The target is the bacterial crossover junction endodeoxyribonuclease RuvC.

Target sequence: MRVIGIDPGLSATGYGIVESTGINRYAPIAYGTIRTSSKKDIASRLFSIYENLQAVMGTYSPDAAGIESIFIGKDPKNHLRIGEARGAIFVALKEHDIDVYEFSPVQVKKAITGYGAAEKAQVCFMVSRLLDIRSAVNEHVADALAIALSVLNQYAIERYGQHDRVTSR

Starting binder: RMTREQLREFQRSVAQRKAALQEYNRESRERGGGSREVLRREREQMREFREYQGEILRRLKESVQ

This is the structural model for those sequences.
């Protein structure tokens, strides 16, 4: 099973594609950052995010996607910009007609480290160790890969932990 | 249904995650020193890790053939 994780942002959108070959056996397939310039108008920036994600999904053909939920935090301006990027991303995902999973920051931290209060740096370290990535990756890629791993973790729980499962959307 | 081999693979993965968390905490202490408060938070984090992973593991064991 191959999944794409997406860390949305207007200036920088991270993506990470991870393939599962068994329970907790993962390989990184591709990852990167889609960057847009604040000197461009909003429509051009959103189209760039959409177009680049379409190309990535066309190349690697993921079976499912994960995206971080909107977290209403202390910075309403950043929240709005993330929402705009998410819109472009959802349109791209819909054109590929794949299942989309949403995760809160707490859920991602739990999926990677086992606890929801993990530091971002600790999550990044864990992602690198779980995927055996030896080169430095930026925070957007690390977050996107963590979201991809969260999808795979959720899928495994649904297949094997059926006692208390609520159907994932 | 989970096979015993799949359960062992999951258990191995949990051990690998635990080792990676402990490595991160050790390296963090080497950079910034190990105050009593830092060590207390690390113990709390490891307790929550064990509780979370332990709950999943318990449920998976109930599904073994």
């Amino acid at each position: 099973m191959r999944v794409i994780g997406i860390d949305p942002g207007l200036s920088a959108t991270g993506y990470g594609i991870v393939e599962s070959t068994g329970i907790n056996r993962y390989a990184p397939i591709a990852y990167g950052t889609i960057r847009t310039s604040s000197k461009k108008d909003i429509a051009s920036r959103l189209f760039s995010i959409y177009e680049n994600l379409q190309a990535v999904m066309g190349t690697y053909s993921p079976d499912a996607a994960g995206i971080e939920s909107i977290f209403i935090g202390k910075d309403p301006k950043n929240h709005l910009r993330i929402g705009e990027a998410r819109g472009a991303i959802f349109v791209a995902l819909k054109e590929h007609d794949i299942d989309v999973y949403e995760f809160s920051p707490v859920q991602v931290k739990k999926a990677i480290t086992g606890y929801g209060a993990a530091e971002k740096a600790q999550v990044c370290f864990m992602v690198s160790r779980l995927l055996d990535i030896r080169s430095a990756v930026n925070e957007h890629v690390a977050d996107a890969l963590a979201i991809a791993l969260s999808v795979l973790n959720q899928y495994a729980i649904e297949r094997y932990g059926q006692h208390d499962r609520v159907t994932s959307r | 249904r989970m096979t015993r081999e799949q359960l062992r693979e999951f258990q191995r993965s949990v051990a690998q995650r635990k080792a990676a968390l402990q490595e991160y905490n050790r390296e963090s202490r080497e950079r910034g020193g190990g105050s009593r408060e830092v060590l207390r938070r690390e113990r709390e984090q490891m307790r929550e890790f064990r509780e979370y992973q332990g709950e999943i593991l318990r449920r998976l064991k109930e599904s073994v053939q």

Every structure and binding outcome here comes from prediction; nothing has been measured.

Problem: Should Q45N/S63N bind worse than the starting design, our first baseline? In the binder's second helix, Q45 rests on the target's Y115 and S63 grazes its Y160.

Solution: No, it should bind better, by prediction, and both swaps stay. N45 still meets Y115, while N63 lies against Y160 and hydrogen-bonds to its backbone. Asparagine's amide may reach where serine cannot, though neither swap is tested alone.

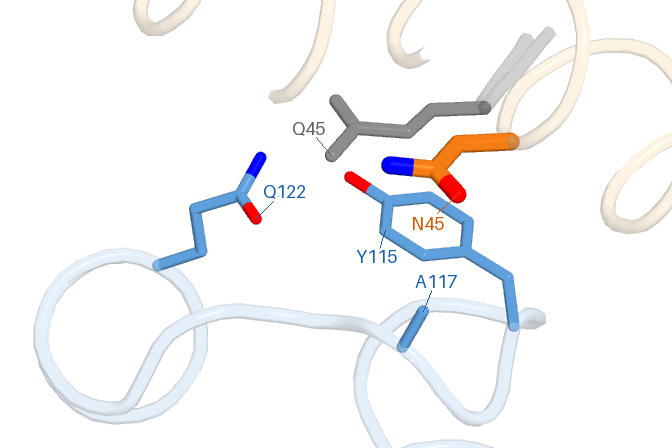
Q45N near the target's Y115, A117 and Q122, with the old side chain gray, the new one orange and target residues blue. Only one of the repeated predictions is pictured each time, with dashes for its possible hydrogen bonds; the discussion ignores those that don't recur across predictions.

Problem: Is M2W/E9D likely to strengthen binding? The binder's M2, in its opening loop, touches the target's Y160; E9, in the first helix, forms a salt bridge with the target's R25.

Solution: No, predicted binding is far weaker, and the baseline stands. The candidate finds no reliable placement. Tryptophan may be too bulky, or aspartate too short to reach R25.

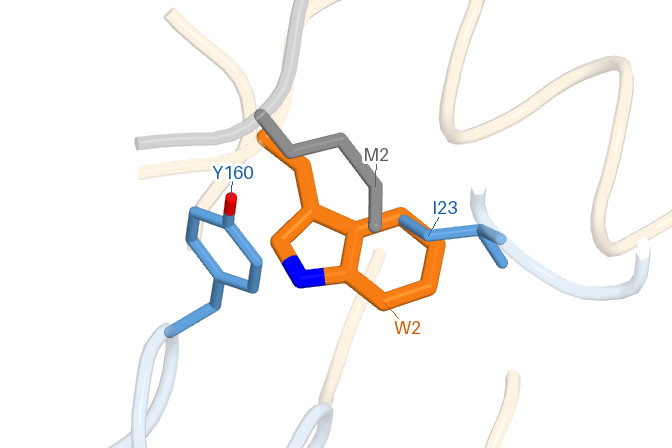
M2W beside the target's I23 and Y160.

Problem: Would A20W/N45M disrupt binding? A20, in the binder's first helix, touches the target's M126, and N45 touches its Y115.

Solution: Yes, binding is predicted to weaken, so we keep neither. W20 spreads across the target's M126, R129 and L130, and M45 retains Y115, but the binder's E48 loses a salt bridge to the target's K110. Either swap could be responsible.

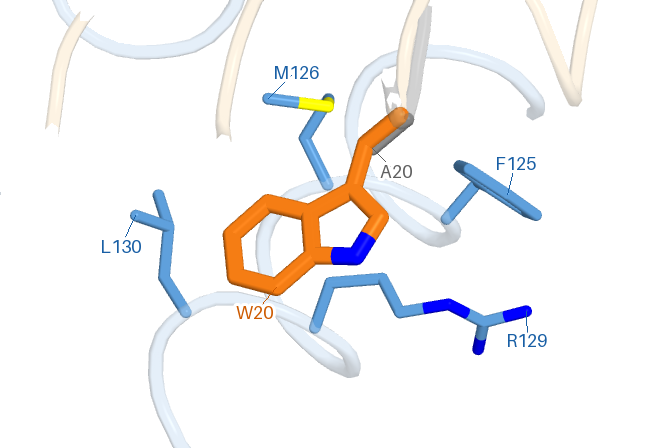
A20W beside the target's F125, M126, R129 and L130.

Problem: Should we expect R1A/Y52D to boost binding? The binder's R1 only brushes the target's Y160. Y52, in the second helix, lies against the target's K110 and G114 and hydrogen-bonds to its N153.

Solution: No, expect a decline; both swaps are dropped. A1 remains peripheral. D52 touches the target's K110 and Y115 and bonds to the G116 backbone, but gives up G114 and N153. Losing the ring is a plausible cost, although its effect is not isolated.

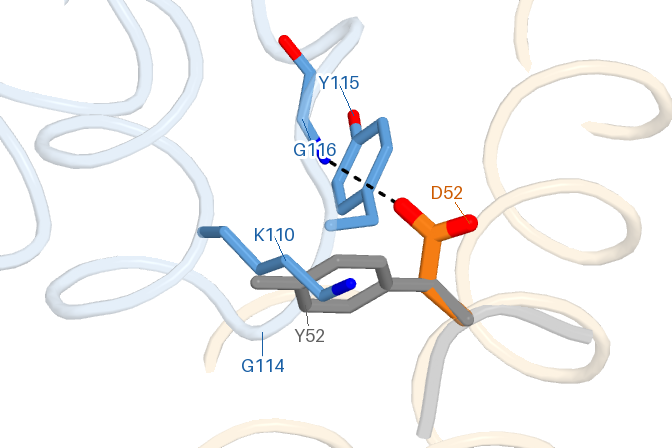
Y52D with the target's K110, G114, Y115 and G116, the old binder laid onto the new pose.

Problem: What would you expect from R41Y? This arginine in the binder's second helix has no consistent contact with the target.

Solution: Expect stronger binding, probably; Y41 joins the baseline. It nestles against the target's Y115, A118, E119 and Q122, hydrogen-bonding to Q122 and the E119 backbone. A rigid ring with a polar tip seems to suit this partly polar patch, outweighing contacts lost at the binder's L21 and E48.

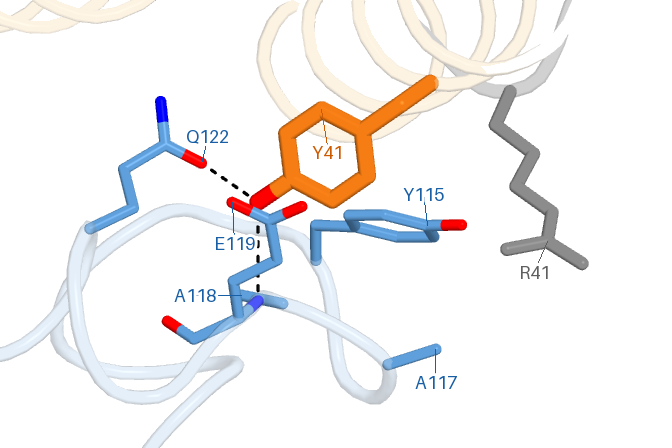
R41Y among the target's Y115, A117, A118, E119 and Q122.

Problem: Would F10M be worth keeping? F10, in the binder's first helix, covers the target's I23 and N24.

Solution: No, predicted binding declines sharply. M10 keeps only I23, and farther along the helix the binder's L21 loses the target's T113 and Q122. The ring may help seat the helix, though the local change hardly explains so large a drop.

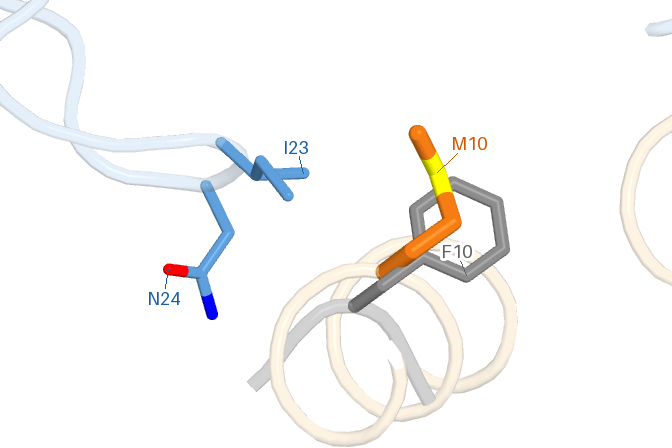
F10M beside the target's I23 and N24.

Problem: Should R17E/L60V bind worse than the baseline? R17, in the binder's first helix, hydrogen-bonds to the backbone of the target's A111 and lies along its M126 and L130. L60, in the second helix, touches the target's Y160.

Solution: Yes, far worse in the prediction, so both are discarded. No dependable bound arrangement emerges. Glutamate cannot donate arginine's hydrogen bond, and valine has less reach than leucine; both may matter.

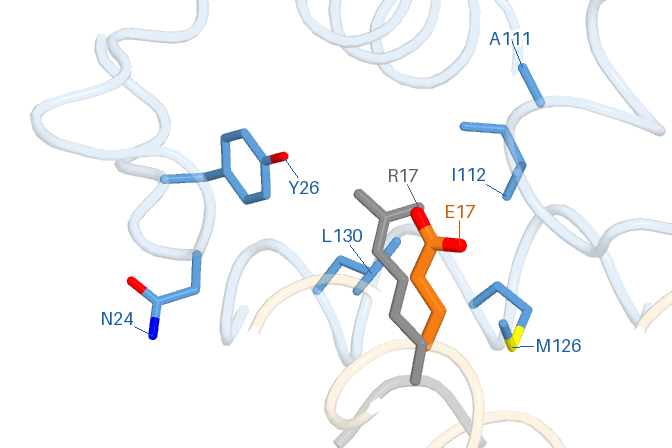
R17E with the target's N24, Y26, A111, I112, M126 and L130.

Problem: Is R1S/F10A likely to strengthen binding? In this baseline, the binder's R1 forms a salt bridge with the target's D164, and F10 sits against its I23 and N24.

Solution: No, it probably weakens it, and the baseline holds. S1 loses the salt bridge, and A10 scarcely reaches either partner. This again suggests the ring is useful, but the contacts do not explain why this candidate suffers less than F10M.

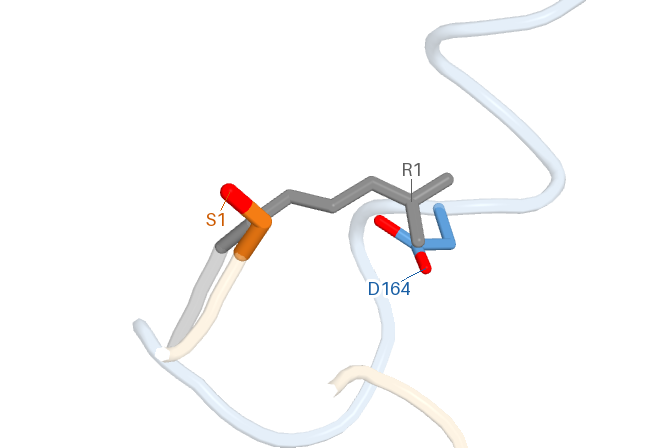
R1S near the target's D164.

Problem: Would A20F/E48S disrupt binding? The binder's A20 now touches the target's M126 and R129, while E48, in the second helix, rests on its Y115.

Solution: No, it is predicted to enhance binding, and both swaps carry forward. F20 adds the target's L130; S48 keeps Y115 and hydrogen-bonds to the target's G114 backbone. Tryptophan reached the same residues as F20 in a weaker candidate, so coverage alone is no guarantee. Ring size, the accompanying swap or the changed baseline could make the difference.

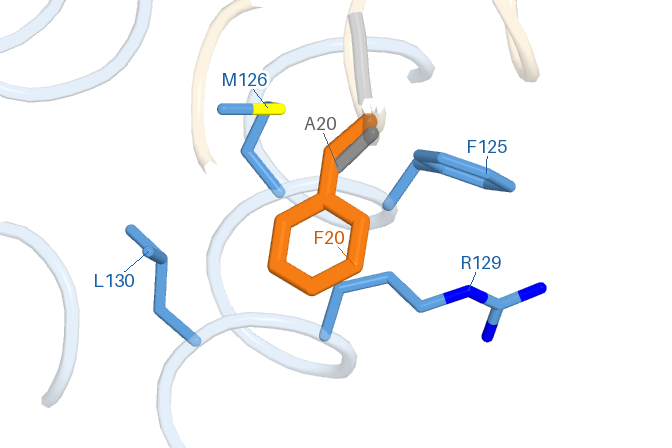
A20F beside the target's F125, M126, R129 and L130.

Problem: Should we expect R17E/R59N to boost binding? The binder's R17 bonds to the backbone of the target's A111 and I112 and touches M126 and L130. R59, in the second helix, skims the target's I157, G161 and Q162.

Solution: No, expect a decline, and neither swap stays. E17 still touches M126 and L130 but loses the backbone bonds, while N59 makes no lasting contact. Both candidates carrying R17E fare poorly, which points toward arginine's hydrogen bonding without isolating it.

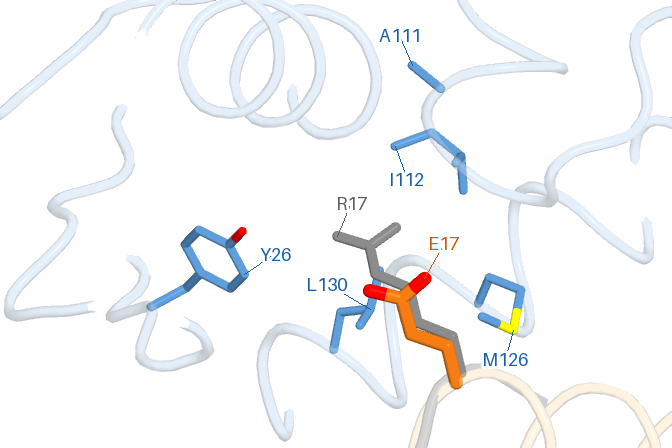
R17E with the target's Y26, A111, I112, M126 and L130.

Problem: What would you expect from Y41R? The binder's Y41 lies against the target's Y115, A118, E119 and Q122, hydrogen-bonding to the last two.

Solution: Expect weaker binding, likely, so tyrosine remains. R41 now forms a salt bridge with E119 and bonds to the target's A117 backbone. Even these attractive polar contacts apparently cannot replace the ring's broad fit.

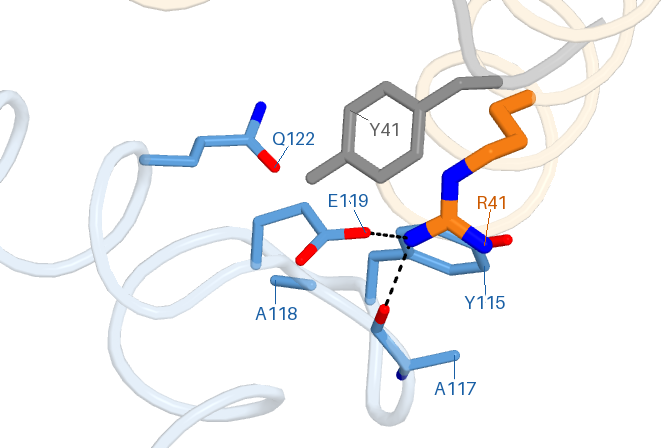
Y41R among the target's Y115, A117, A118, E119 and Q122.

Problem: Would Q6N/Y52V be worth keeping? Q6, in the binder's first helix, touches the target's I23; Y52 meets its K110, G114 and N153.

Solution: No, predicted binding declines. N6 retains I23, but V52 holds only G114. Valine is short and has no hydroxyl to offer N153, making it the likelier culprit, though the swaps come together.

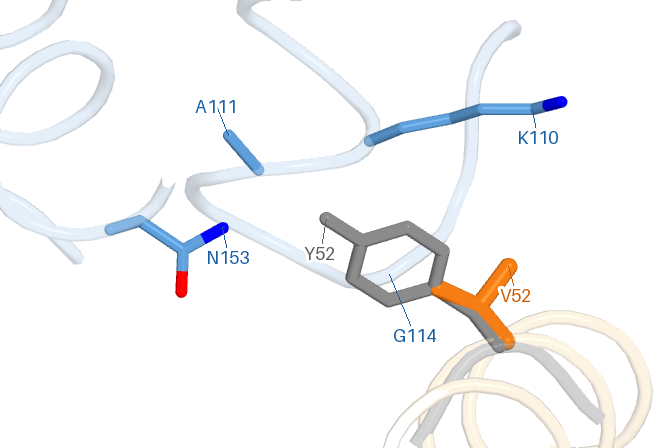
Y52V with the target's K110, A111, G114 and N153.

Problem: Should Y52W bind worse than the baseline? The binder's Y52 rests against the target's K110 and G114, with a hydrogen bond to N153.

Solution: Yes, it is predicted to bind worse, and Y52 stays. W52 preserves the K110 and G114 contacts but loses the bond, and the binder's R17 and L21 shed contacts too. Being aromatic seems insufficient here; tyrosine's shape and hydroxyl probably matter.

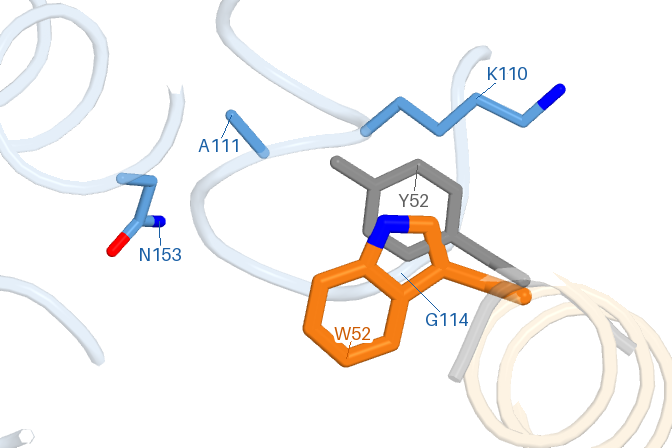
Y52W with the target's K110, A111, G114 and N153.

Problem: Is Y41N likely to strengthen binding? The binder's Y41 spans the target's Y115, A118, E119 and Q122.

Solution: No, it probably weakens it, and we pass it over. N41 only brushes Y115 and Q122. Asparagine can form hydrogen bonds, but it appears too short to make tyrosine's bonds or fill the same space.

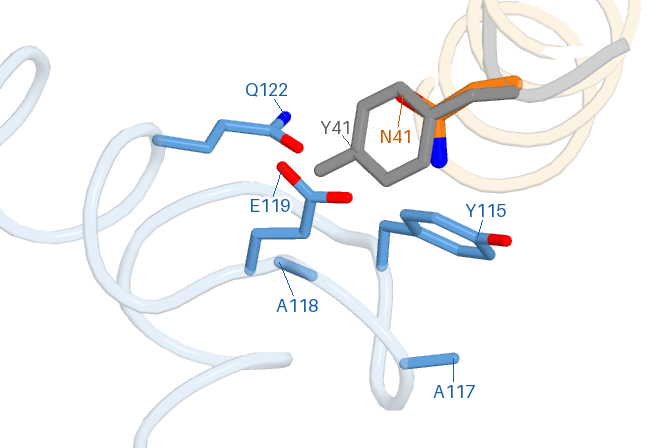
Y41N among the target's Y115, A117, A118, E119 and Q122.

Problem: Would Y24I/Y41F disrupt binding? Y24, in the binder's first helix, lies against the target's A121, Q122 and F125 and hydrogen-bonds to E119. Y41 bonds to the target's Q122 and E119 backbone.

Solution: Yes, severely, by prediction; both tyrosines are retained. The candidate has no trustworthy docked position. The swaps remove both hydroxyls near E119 and the ring at position 24, so we cannot say whether phenylalanine alone would be tolerated at 41.

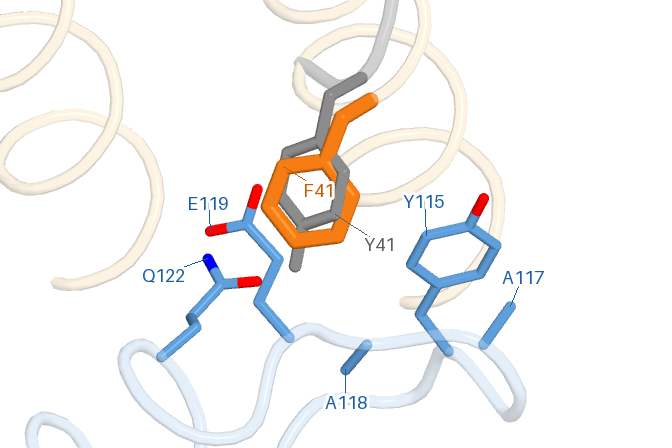
Y41F with the target's Y115, A117, A118, E119 and Q122, the variant laid onto the earlier design's pose.

Problem: Should we expect F49R to boost binding? F49, in the binder's second helix, makes only glancing contact with the target's T113 and G114.

Solution: No, expect a steep decline; F49 stays. The prediction cannot place this candidate with confidence. Such light contacts do not explain the loss. Perhaps the ring supports the binder's own fold, or a charge is poorly accommodated here.

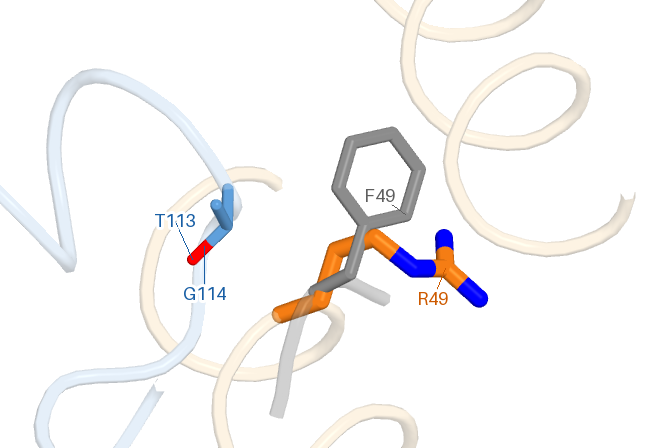
F49R beside the target's T113 and G114.

Problem: What would you expect from L60F? Near the end of the binder's second helix, L60 touches only the target's Y160.

Solution: Expect stronger binding, probably, and F60 enters the baseline. The ring reaches the target's A156, I157, Y160 and G161, and the binder's Q6 gains a hydrogen bond to Y160. The larger side chain seems to cover a hydrophobic patch that leucine left partly open.

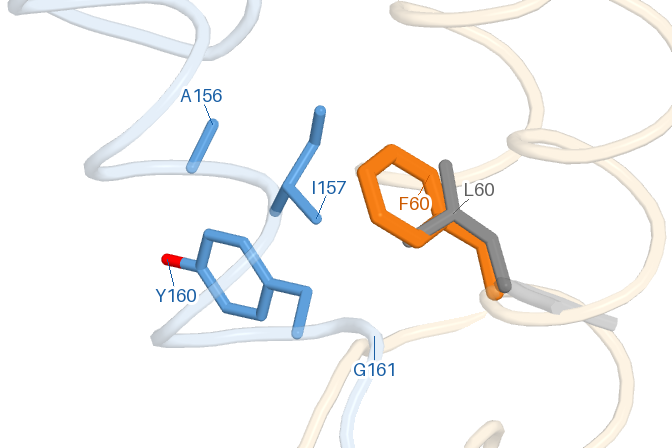
L60F against the target's A156, I157, Y160 and G161.

Problem: Would E44D be worth keeping? E44, in the binder's second helix, touches the target's Y115 and hydrogen-bonds to it.

Solution: Not especially; predicted binding barely changes, so the baseline keeps E44. The shorter D44 still touches Y115 but loses the bond, which suggests that this bond contributes little.

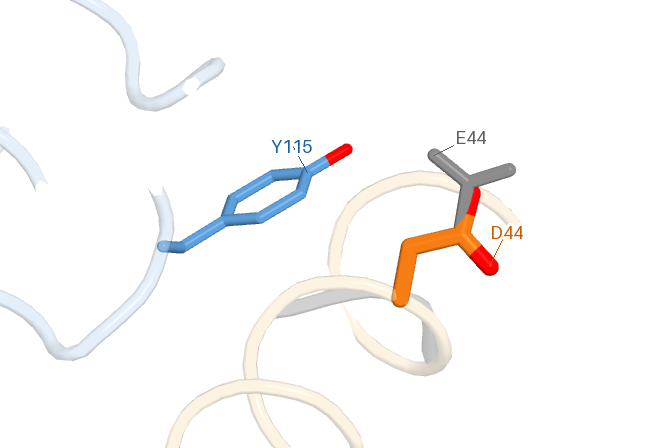
E44D beside the target's Y115.

Problem: Should F60I bind worse than the baseline? The binder's F60 covers the target's A156, I157, Y160 and G161.

Solution: Yes, worse in the prediction, so F60 remains. I60 touches only Y160, as leucine did. Hydrophobicity alone seems inadequate; the patch appears to reward the ring's breadth.

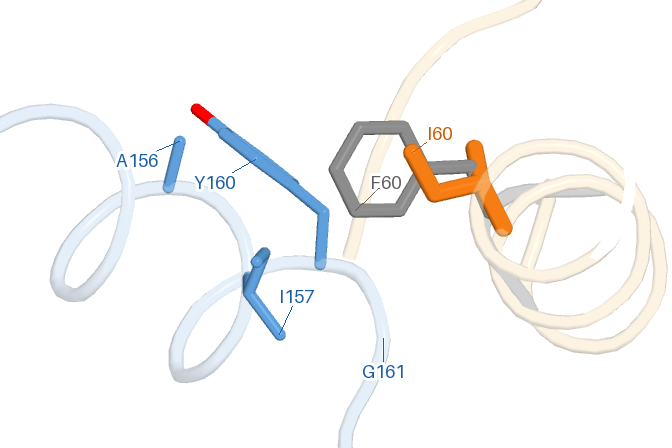
F60I against the target's A156, I157, Y160 and G161.

The best design overall carries A20F/R41Y/Q45N/E48S/L60F/S63N. It is predicted to bind far better than the start, with a confidently modelled interface.

Final binder: RMTREQLREFQRSVAQRKAFLQEYNRESRERGGGSREVLRYERENMRSFREYQGEILRRFKENVQ

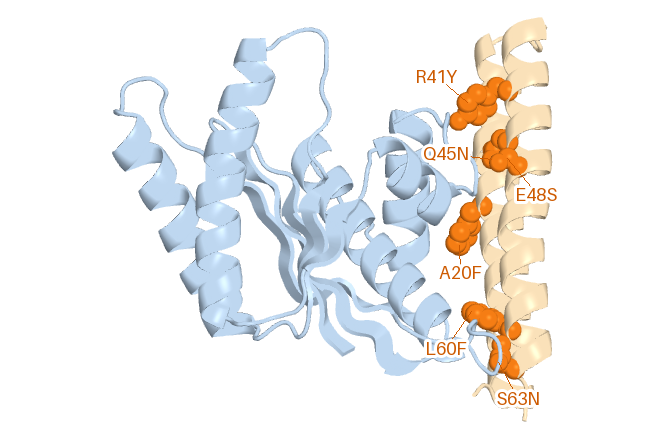
The whole final complex, with the target pale blue, the binder pale orange and side chains that differ from the start as orange spheres.

What does this target want from a binder? The predictions favor aromatic side chains matched to their sites. Single swaps support tyrosine at binder position 41, against the target's Y115 to Q122 stretch; tyrosine at 52, reaching its N153; and phenylalanine at 60, across its A156 to G161 patch. They also favor keeping the binder's F10 over the target's I23, and F49 near its G114.

Paired swaps give less certain support to the binder's R17, which donates a hydrogen bond to the target's backbone, and to F20 and Y24 along the target's helix from A121 to L130. The same caution applies to the binder's small polar residues N45, S48 and N63, while position 44 accepts either acid.

The predictions disfavor trading these rings for smaller or flexible side chains, enlarging Y52 to tryptophan, putting arginine at 49 and, probably, reversing the charge at 17. They reward a close fit, with hydrogen bonds where the target offers partners, more consistently than added bulk or a new salt bridge.